# Designing a minibinder for an acidic site on a START-like domain

This site on a bacterial START-like domain-containing protein posed a problem of mixed chemistry. Aspartates and glutamates lay among tryptophan, phenylalanine, leucine and methionine side chains, so a binder had to cover nonpolar surface while accommodating carboxylates that are costly to withdraw from water. All structures and binding outcomes here were computed, not measured.

Target sequence: MKEKFELEYLLKTSLRVLDNMIGSPSGLSEWFADNVTVRDDMYSFEWDGAIEKARLLTRKMNSKMKFKWVEDEENEDDYYFEMNIDIDPMTGIASLKIVDFGFPEDIESAKMLWEQQINDLKRIIGA

Starting minibinder, 64 residues: MPISPRGRYARLFAAEAVLEREARGLAPDSPEQAQLDRDVLERFRERHGDAAYERLIRQAEARQ

Modelled complex:
Amino acid sequence: MKEKFELEYLLKTSLRVLDNMIGSPSGLSEWFADNVTVRDDMYSFEWDGAIEKARLLTRKMNSKMKFKWVEDEENEDDYYFEMNIDIDPMTGIASLKIVDFGFPEDIESAKMLWEQQINDLKRIIGA
Amino acid sequence: MPISPRGRYARLFAAEAVLEREARGLAPDSPEQAQLDRDVLERFRERHGDAAYERLIRQAEARQ
Repeated sequence: MKEKFELEYLLKTSLRVLDNMIGSPSGLSEWFADNVTVRDDMYSFEWDGAIEKARLLTRKMNSKMKFKWVEDEENEDDYYFEMNIDIDPMTGIASLKIVDFGFPEDIESAKMLWEQQINDLKRIIGA
Repeated sequence: MPISPRGRYARLFAAEAVLEREARGLAPDSPEQAQLDRDVLERFRERHGDAAYERLIRQAEARQ
């Protein structure tokens, strides 16, 4: 049984920059995967030559991208992953909140992978 | 499409192996490291199933 976990990262950037980076195939290709393509609501993420497909469940401009892996859809499992962005207008500090699922034994490893990807994002946007 | 959707599983396994080695402070290329990597792989297979394991193994072979 996979368990939900959440991560939050604070970034000195604009909400528009973050939305471009999470809300488009080209943006996601800069930091999340080696390459990202989309047809309709089906996203294809490439890592090390392997393609992983996920369906976009929710897109909310300047706010949210929520995905369901095709493997989880085929198994009729209730798992997903999502990226939530927001900004504090008083400080100008943005947040990127991750919701994901993993077996208990995988969660530390999954957090390490997210940290590596977020570090790449920070380098690309200069945050 | 190519047969290997192992991108996610290979990355997860590699991350787990790194974390386990660091937690134990093992020397690179030591027999203890090799045994740990085998143990981590076996636990990964038990958790994710034979299909995920086979995909992981095919990706490792292709990179050689």

In the starting model, binder helix 1 ran across the target's strands and along its helix from Asp106 to Leu113. Helix 2 approached target Phe103, Glu105 and Asp106, and helix 3 reached target Glu71. Each round modified the current lead, meaning the best design up to that point.

## 1. Leu12 to Gln and Arg47 to Asn

With Leu12 changed to Gln and Arg47 to Asn, predicted binding deteriorated relative to the starting design. In helix 1, Leu12 had rested against target Asp106, Ser109, Ala110 and Leu113. In helix 2, Arg47 had touched target Phe103 and Glu105 and formed a salt bridge with Asp106. The variant could not be placed reliably on the target. Losing either the nonpolar packing or the charge pair could have been responsible, and the starting design remained the lead.

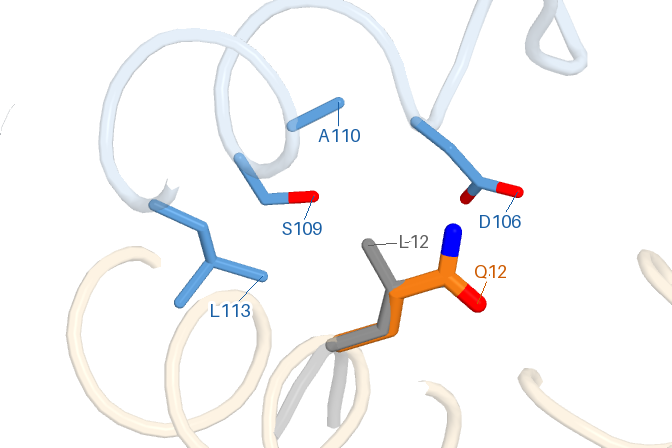
Binder Leu12 to Gln, with the old side chain gray, the new one orange, and target Asp106, Ser109, Ala110 and Leu113 blue. The close-ups each come from a single predicted structure, whose polar contacts are dashed; only those that persist from model to model count as bonds in the text.

## 2. Glu61 to Arg and Ala62 to Pro

The variant combining Glu61 to Arg with Ala62 to Pro was predicted to bind more avidly than the current lead. Both positions lay in the binder's C-terminal loop, without persistent target contact before or after. A more positive net charge may have suited the acidic site, but the contacts offered no explanation, and neither substitution was tested alone. Both were carried forward.

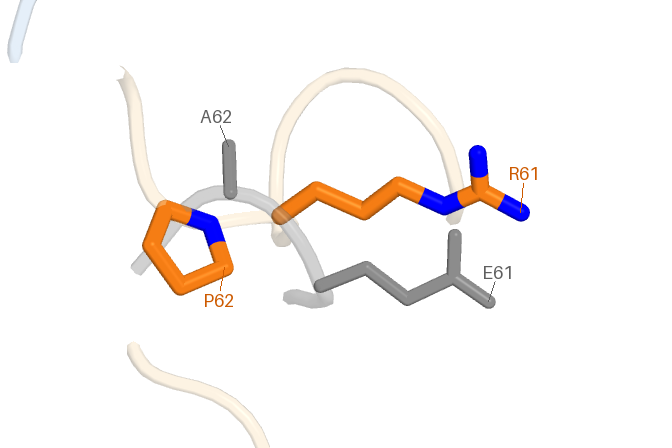
Binder Glu61 to Arg and Ala62 to Pro, with no target residue near enough to draw.

## 3. Arg11 to Ala

When Arg11 was changed to Ala, modelled recognition of the target deteriorated. This helix 1 arginine had lain against target Trp47 and Leu113, and without it no dependable binding arrangement emerged. Arginine offers a long aliphatic stem and a flat cationic tip that can interact favorably with an indole ring. A methyl group probably could not stand in for these, and Arg11 stayed.

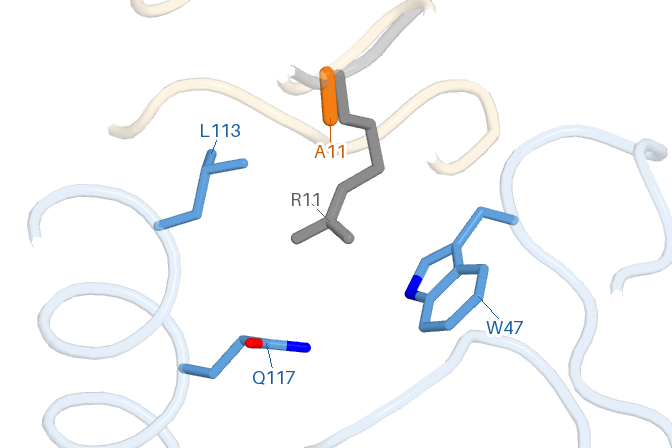
Binder Arg11 to Ala beside target Trp47, Leu113 and Gln117.

## 4. Arg6 to Tyr

For Arg6 to Tyr, computed binding declined relative to the current lead. Arg6, in the loop before helix 1, had leaned against target Asp48, whereas tyrosine only grazed target Ala50 and Glu52. A flexible cation beside a carboxylate was plausibly worth more than a neutral ring with little to rest on. The lead kept its arginine.

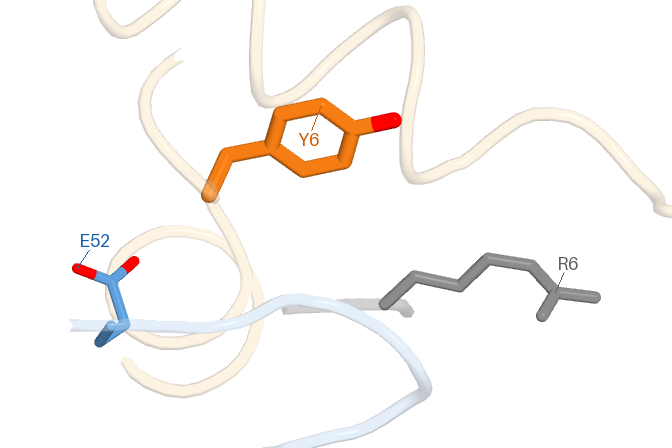
Binder Arg6 to Tyr near target Glu52, with the old binder overlaid on the new pose.

## 5. Tyr9 to Asn

The Tyr9 to Asn variant was expected to bind less avidly than the current lead. From helix 1, Tyr9 had both pressed against target Glu71 and hydrogen-bonded to it. With asparagine, the binder's position became uncertain. Asparagine can also donate hydrogen bonds, so the loss suggested that tyrosine's reach or ring surface mattered. The substitution was dropped.

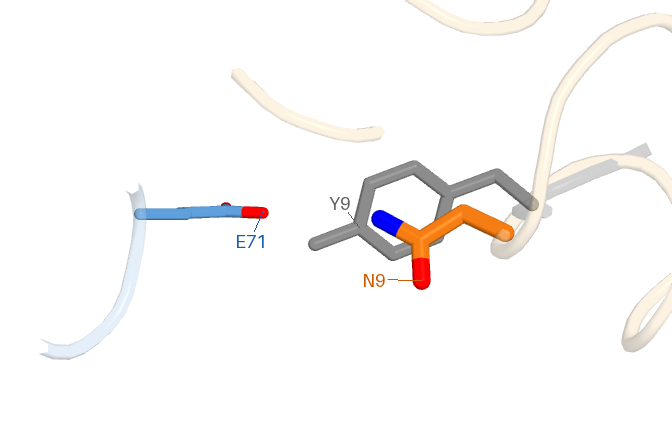
Binder Tyr9 to Asn beside target Glu71.

## 6. Arg11 to Met

Changing Arg11 to Met weakened predicted recognition of the target. Where the helix 1 arginine had contacted target Trp47 and Leu113, the methionine variant gave no trustworthy complex. Methionine preserves much of the length and flexibility that alanine lacks, so the two results together pointed toward the guanidinium group, through its charge or its flat shape. Arg11 was again retained.

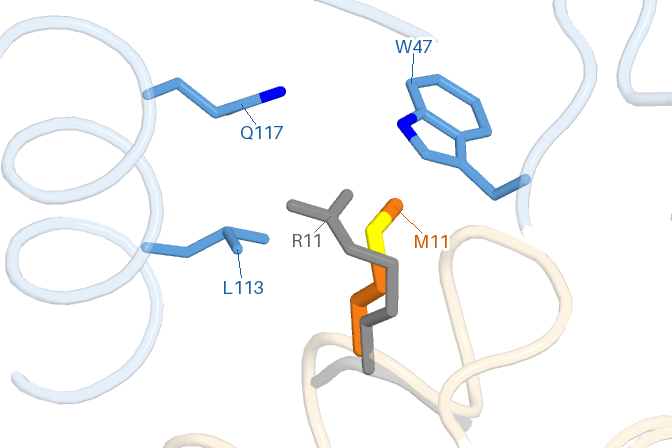
Binder Arg11 to Met beside target Trp47, Leu113 and Gln117.

## 7. Arg63 to Tyr

With Arg63 changed to Tyr, predicted binding stayed about level with the current lead. Neither side chain engaged the target consistently from this position in the C-terminal loop. Removing a positive charge here had no evident cost, which cautioned against explaining round 2 by net charge alone. The lead was unchanged.

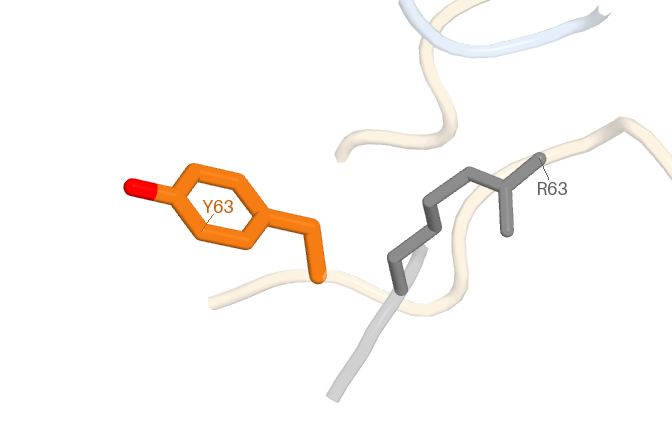
Binder Arg63 to Tyr, with the old binder overlaid on the new pose and no target residue close enough to show.

## 8. Leu19 to Thr and Arg63 to Ser

The variant pairing Leu19 to Thr with Arg63 to Ser was predicted to bind far less avidly than the current lead. Leu19 in helix 1 had covered target Glu108, Ser109 and Met112, while loop residue Arg63 had no regular partner. No reliable complex was obtained, and neither substitution was kept.

Position 19 was the likelier cause, since position 63 had tolerated tyrosine, although the pairing left this unproven. Threonine is shorter, more polar and less favorable in a helix than leucine, making it a doubtful partner for target Met112.

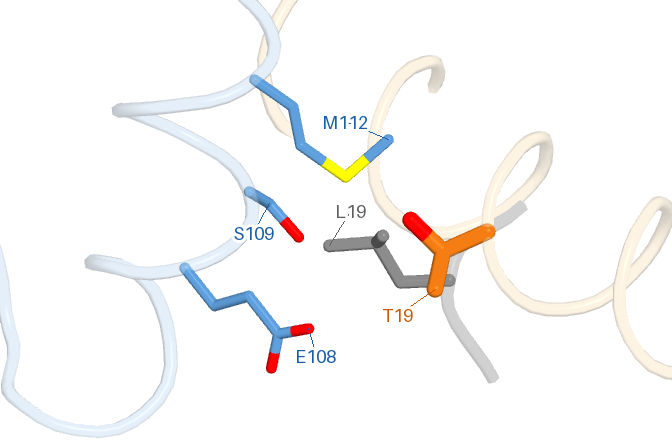
Binder Leu19 to Thr facing target Glu108, Ser109 and Met112.

## 9. Leu12 to Met and Glu16 to Ser

When Leu12 was changed to Met and Glu16 to Ser, computed recognition deteriorated sharply. The positions sat a turn apart on helix 1. Leu12 had contacted target Asp106, Ser109, Ala110 and Leu113. Glu16 had shared a hydrogen bond involving the backbone with target Ser109, while lying near the like charge of target Asp106.

The variant had no well-defined placement and was discarded. Methionine may have fitted poorly, or serine may have been too short or loosened the helix. Any relief of charge repulsion evidently did not compensate.

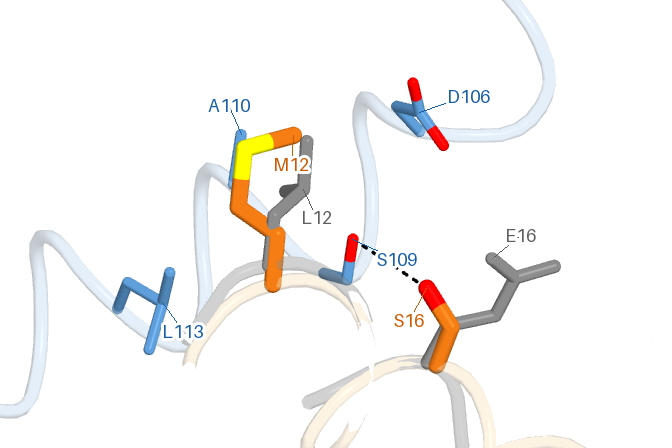
Binder Leu12 to Met and Glu16 to Ser with target Asp106, Ser109, Ala110 and Leu113.

## 10. Glu16 to Asn

For Glu16 to Asn, predicted binding improved relative to the current lead. Asn16 preserved the backbone hydrogen bond with target Ser109 and added hydrogen bonds to target Asp106 and Ser109. The gain probably came from replacing a repelling carboxylate with a neutral amide able to donate to both.

Binder Leu12 meanwhile lost contact with target Ala110 and Leu113, suggesting that this part of its packing was dispensable. Asn16 joined the lead. It could not be compared directly with the serine of round 9, where Leu12 had also changed.

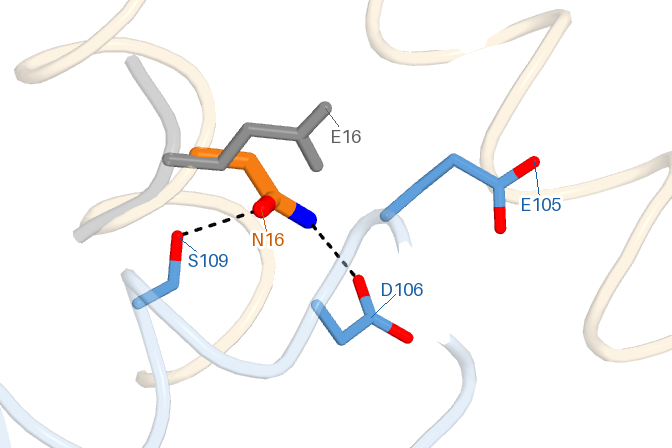
Binder Glu16 to Asn beside target Glu105, Asp106 and Ser109.

## 11. Leu36 to Val

The Leu36 to Val variant was expected to bind more avidly than the current lead. Neither residue made lasting contact with the target from this helix 2 position, so the interface did not explain the gain. The smaller side chain might have adjusted the binder's internal packing. Val36 was carried forward.

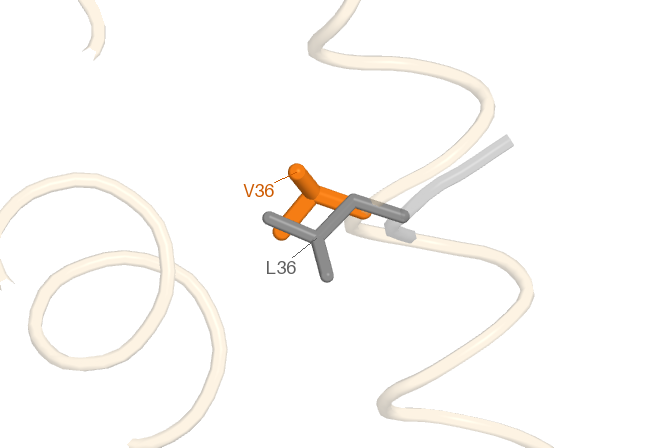
Binder Leu36 to Val, with no target residue within drawing distance.

## 12. Ile3 to Leu

Changing Ile3 to Leu left modelled recognition essentially unaltered. This N-terminal loop position had no stable target partner in either form, and exchanging one nonpolar isomer for another presumably changed little that the target could sense. The lead retained Ile3.

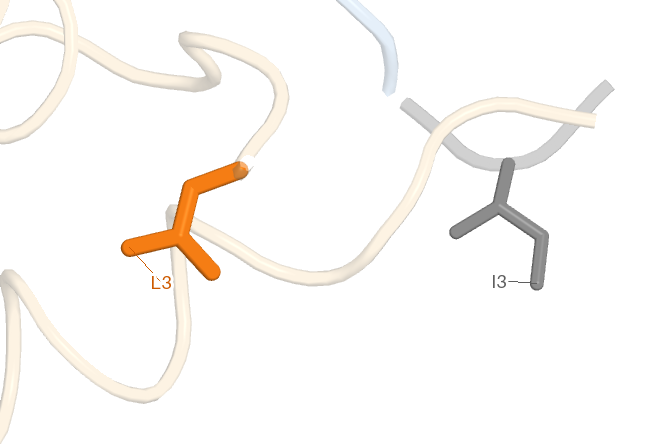
Binder Ile3 to Leu, with the old binder superimposed on the new pose and no target residue near enough to draw.

## 13. Arg8 to Asp

With Arg8 changed to Asp, computed binding deteriorated relative to the current lead. Arg8 in helix 1 had nestled against target Trp47, Glu52 and Trp69, with a backbone hydrogen bond to Glu52 and a salt bridge to Glu71. Of these, aspartate kept only the Trp47 contact, and it brought its negative charge close to target Asp48.

The binder also shifted. Its Pro5 met target Trp114, its Leu12 regained target Leu113, and its Arg11 left target Trp47 for a salt bridge with Asp48, which binder Arg6 no longer touched. The new contacts apparently could not repay the loss of a long cation among acids and aromatic rings. Arg8 stayed.

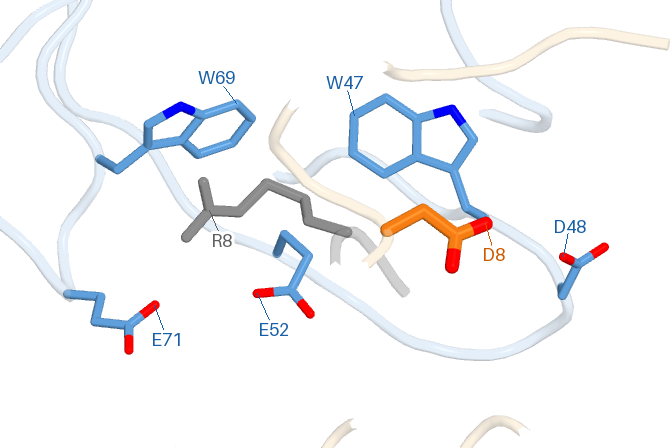
Binder Arg8 to Asp among target Trp47, Asp48, Glu52, Trp69 and Glu71.

## 14. Val18 to Gln

The Val18 to Gln variant was predicted to bind about as well as the current lead. Valine in helix 1 had sat against target Met112, which glutamine merely brushed. That contact therefore seemed to contribute little, perhaps because binder Leu19 also covered the methionine. The substitution was not adopted.

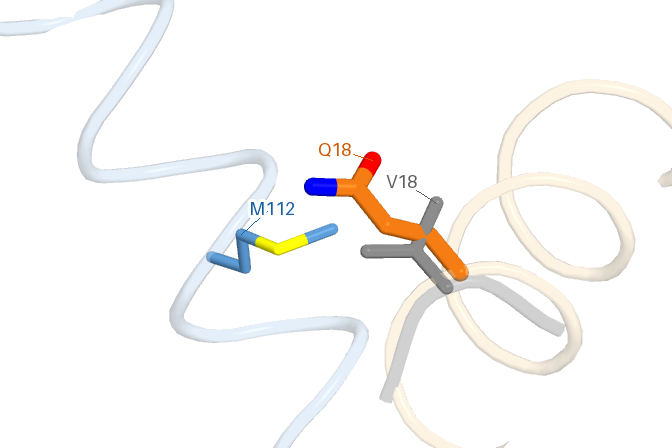
Binder Val18 to Gln beside target Met112.

## 15. Ala10 to Gly

When Ala10 was changed to Gly, predicted recognition improved. The position lay in helix 1 between Tyr9 and Arg11, but neither alanine nor glycine held a contact with the target. Glycine usually destabilizes helices, and the contacts left the gain unexplained, though added flexibility might have helped its neighbors settle. Gly10 entered the lead.

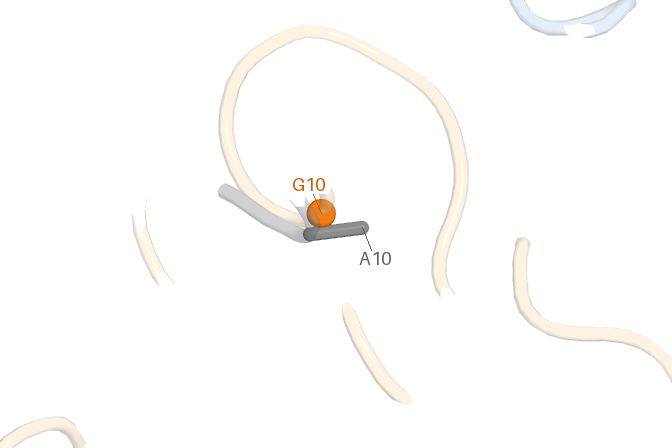
Binder Ala10 to Gly, with no target residue close enough to show.

## 16. Arg11 to Ala

For Arg11 to Ala, now made alongside Gly10, Asn16 and Val36, modelled binding deteriorated relative to the current lead. Unlike in round 3, the variant could be placed on the target. Ala11 still touched target Leu113 but lacked the arginine's contact with target Trp47. This supported the inference that reaching the tryptophan was an important role of this helix 1 position, and Arg11 was retained.

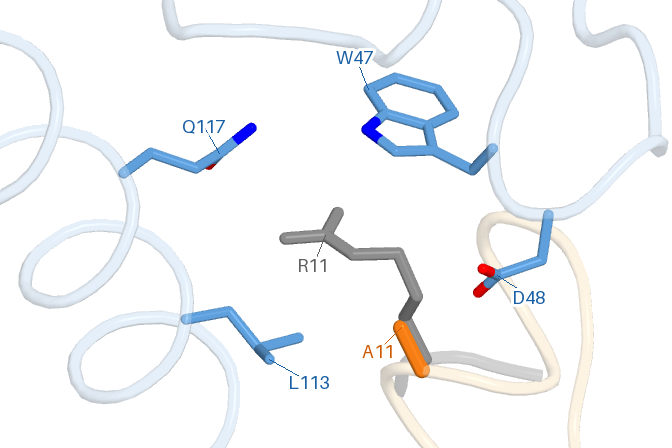
Binder Arg11 to Ala with target Trp47, Asp48, Leu113 and Gln117.

## The resulting design

The best design overall was the lead from round 15, carrying Ala10 to Gly, Glu16 to Asn, Leu36 to Val, Glu61 to Arg and Ala62 to Pro. Its predicted binding was far better than that of the starting design, and its interface was modelled with confidence. Among the substituted residues, only Asn16 steadily contacted the target.

Final sequence: MPISPRGRYGRLFAANAVLEREARGLAPDSPEQAQVDRDVLERFRERHGDAAYERLIRQARPRQ

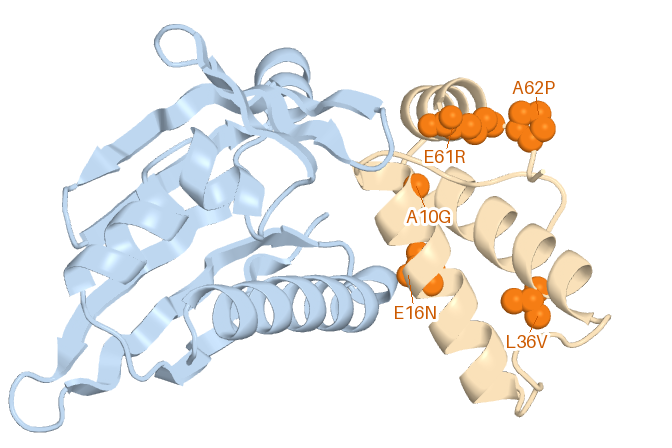
The whole final complex, with the target pale blue, the binder pale orange, and side chains that differ from the start as orange spheres.

## What this target wants from a binder

Toward the target's strands, the predictions favored long cationic or aromatic side chains. Binder Arg8 met target Trp47, Glu52, Trp69 and Glu71, binder Tyr9 hydrogen-bonded to Glu71, and binder Arg11 spanned target Trp47 and Leu113. Nearby, binder Arg6 suited target Asp48.

Along the target's helix, they favored a neutral amide at binder position 16, bonding to target Asp106 and Ser109. Leucines at binder positions 12 and 19 appeared worth keeping, although that evidence came from paired substitutions, while position 18 tolerated glutamine. In the final model, binder Arg43, Arg47 and His48 engaged the target patch of Phe103, Glu105 and Asp106, and binder Arg55 paired with target Glu52 and Glu71. None of those binder residues was tested alone.

The predictions argued against placing acids at binder positions 8 or 16, shortening Tyr9 to asparagine, or trading Arg11 for alanine or methionine. They also favored keeping Gly10, Val36 and the Arg61 and Pro62 pair, for reasons that direct contacts did not reveal.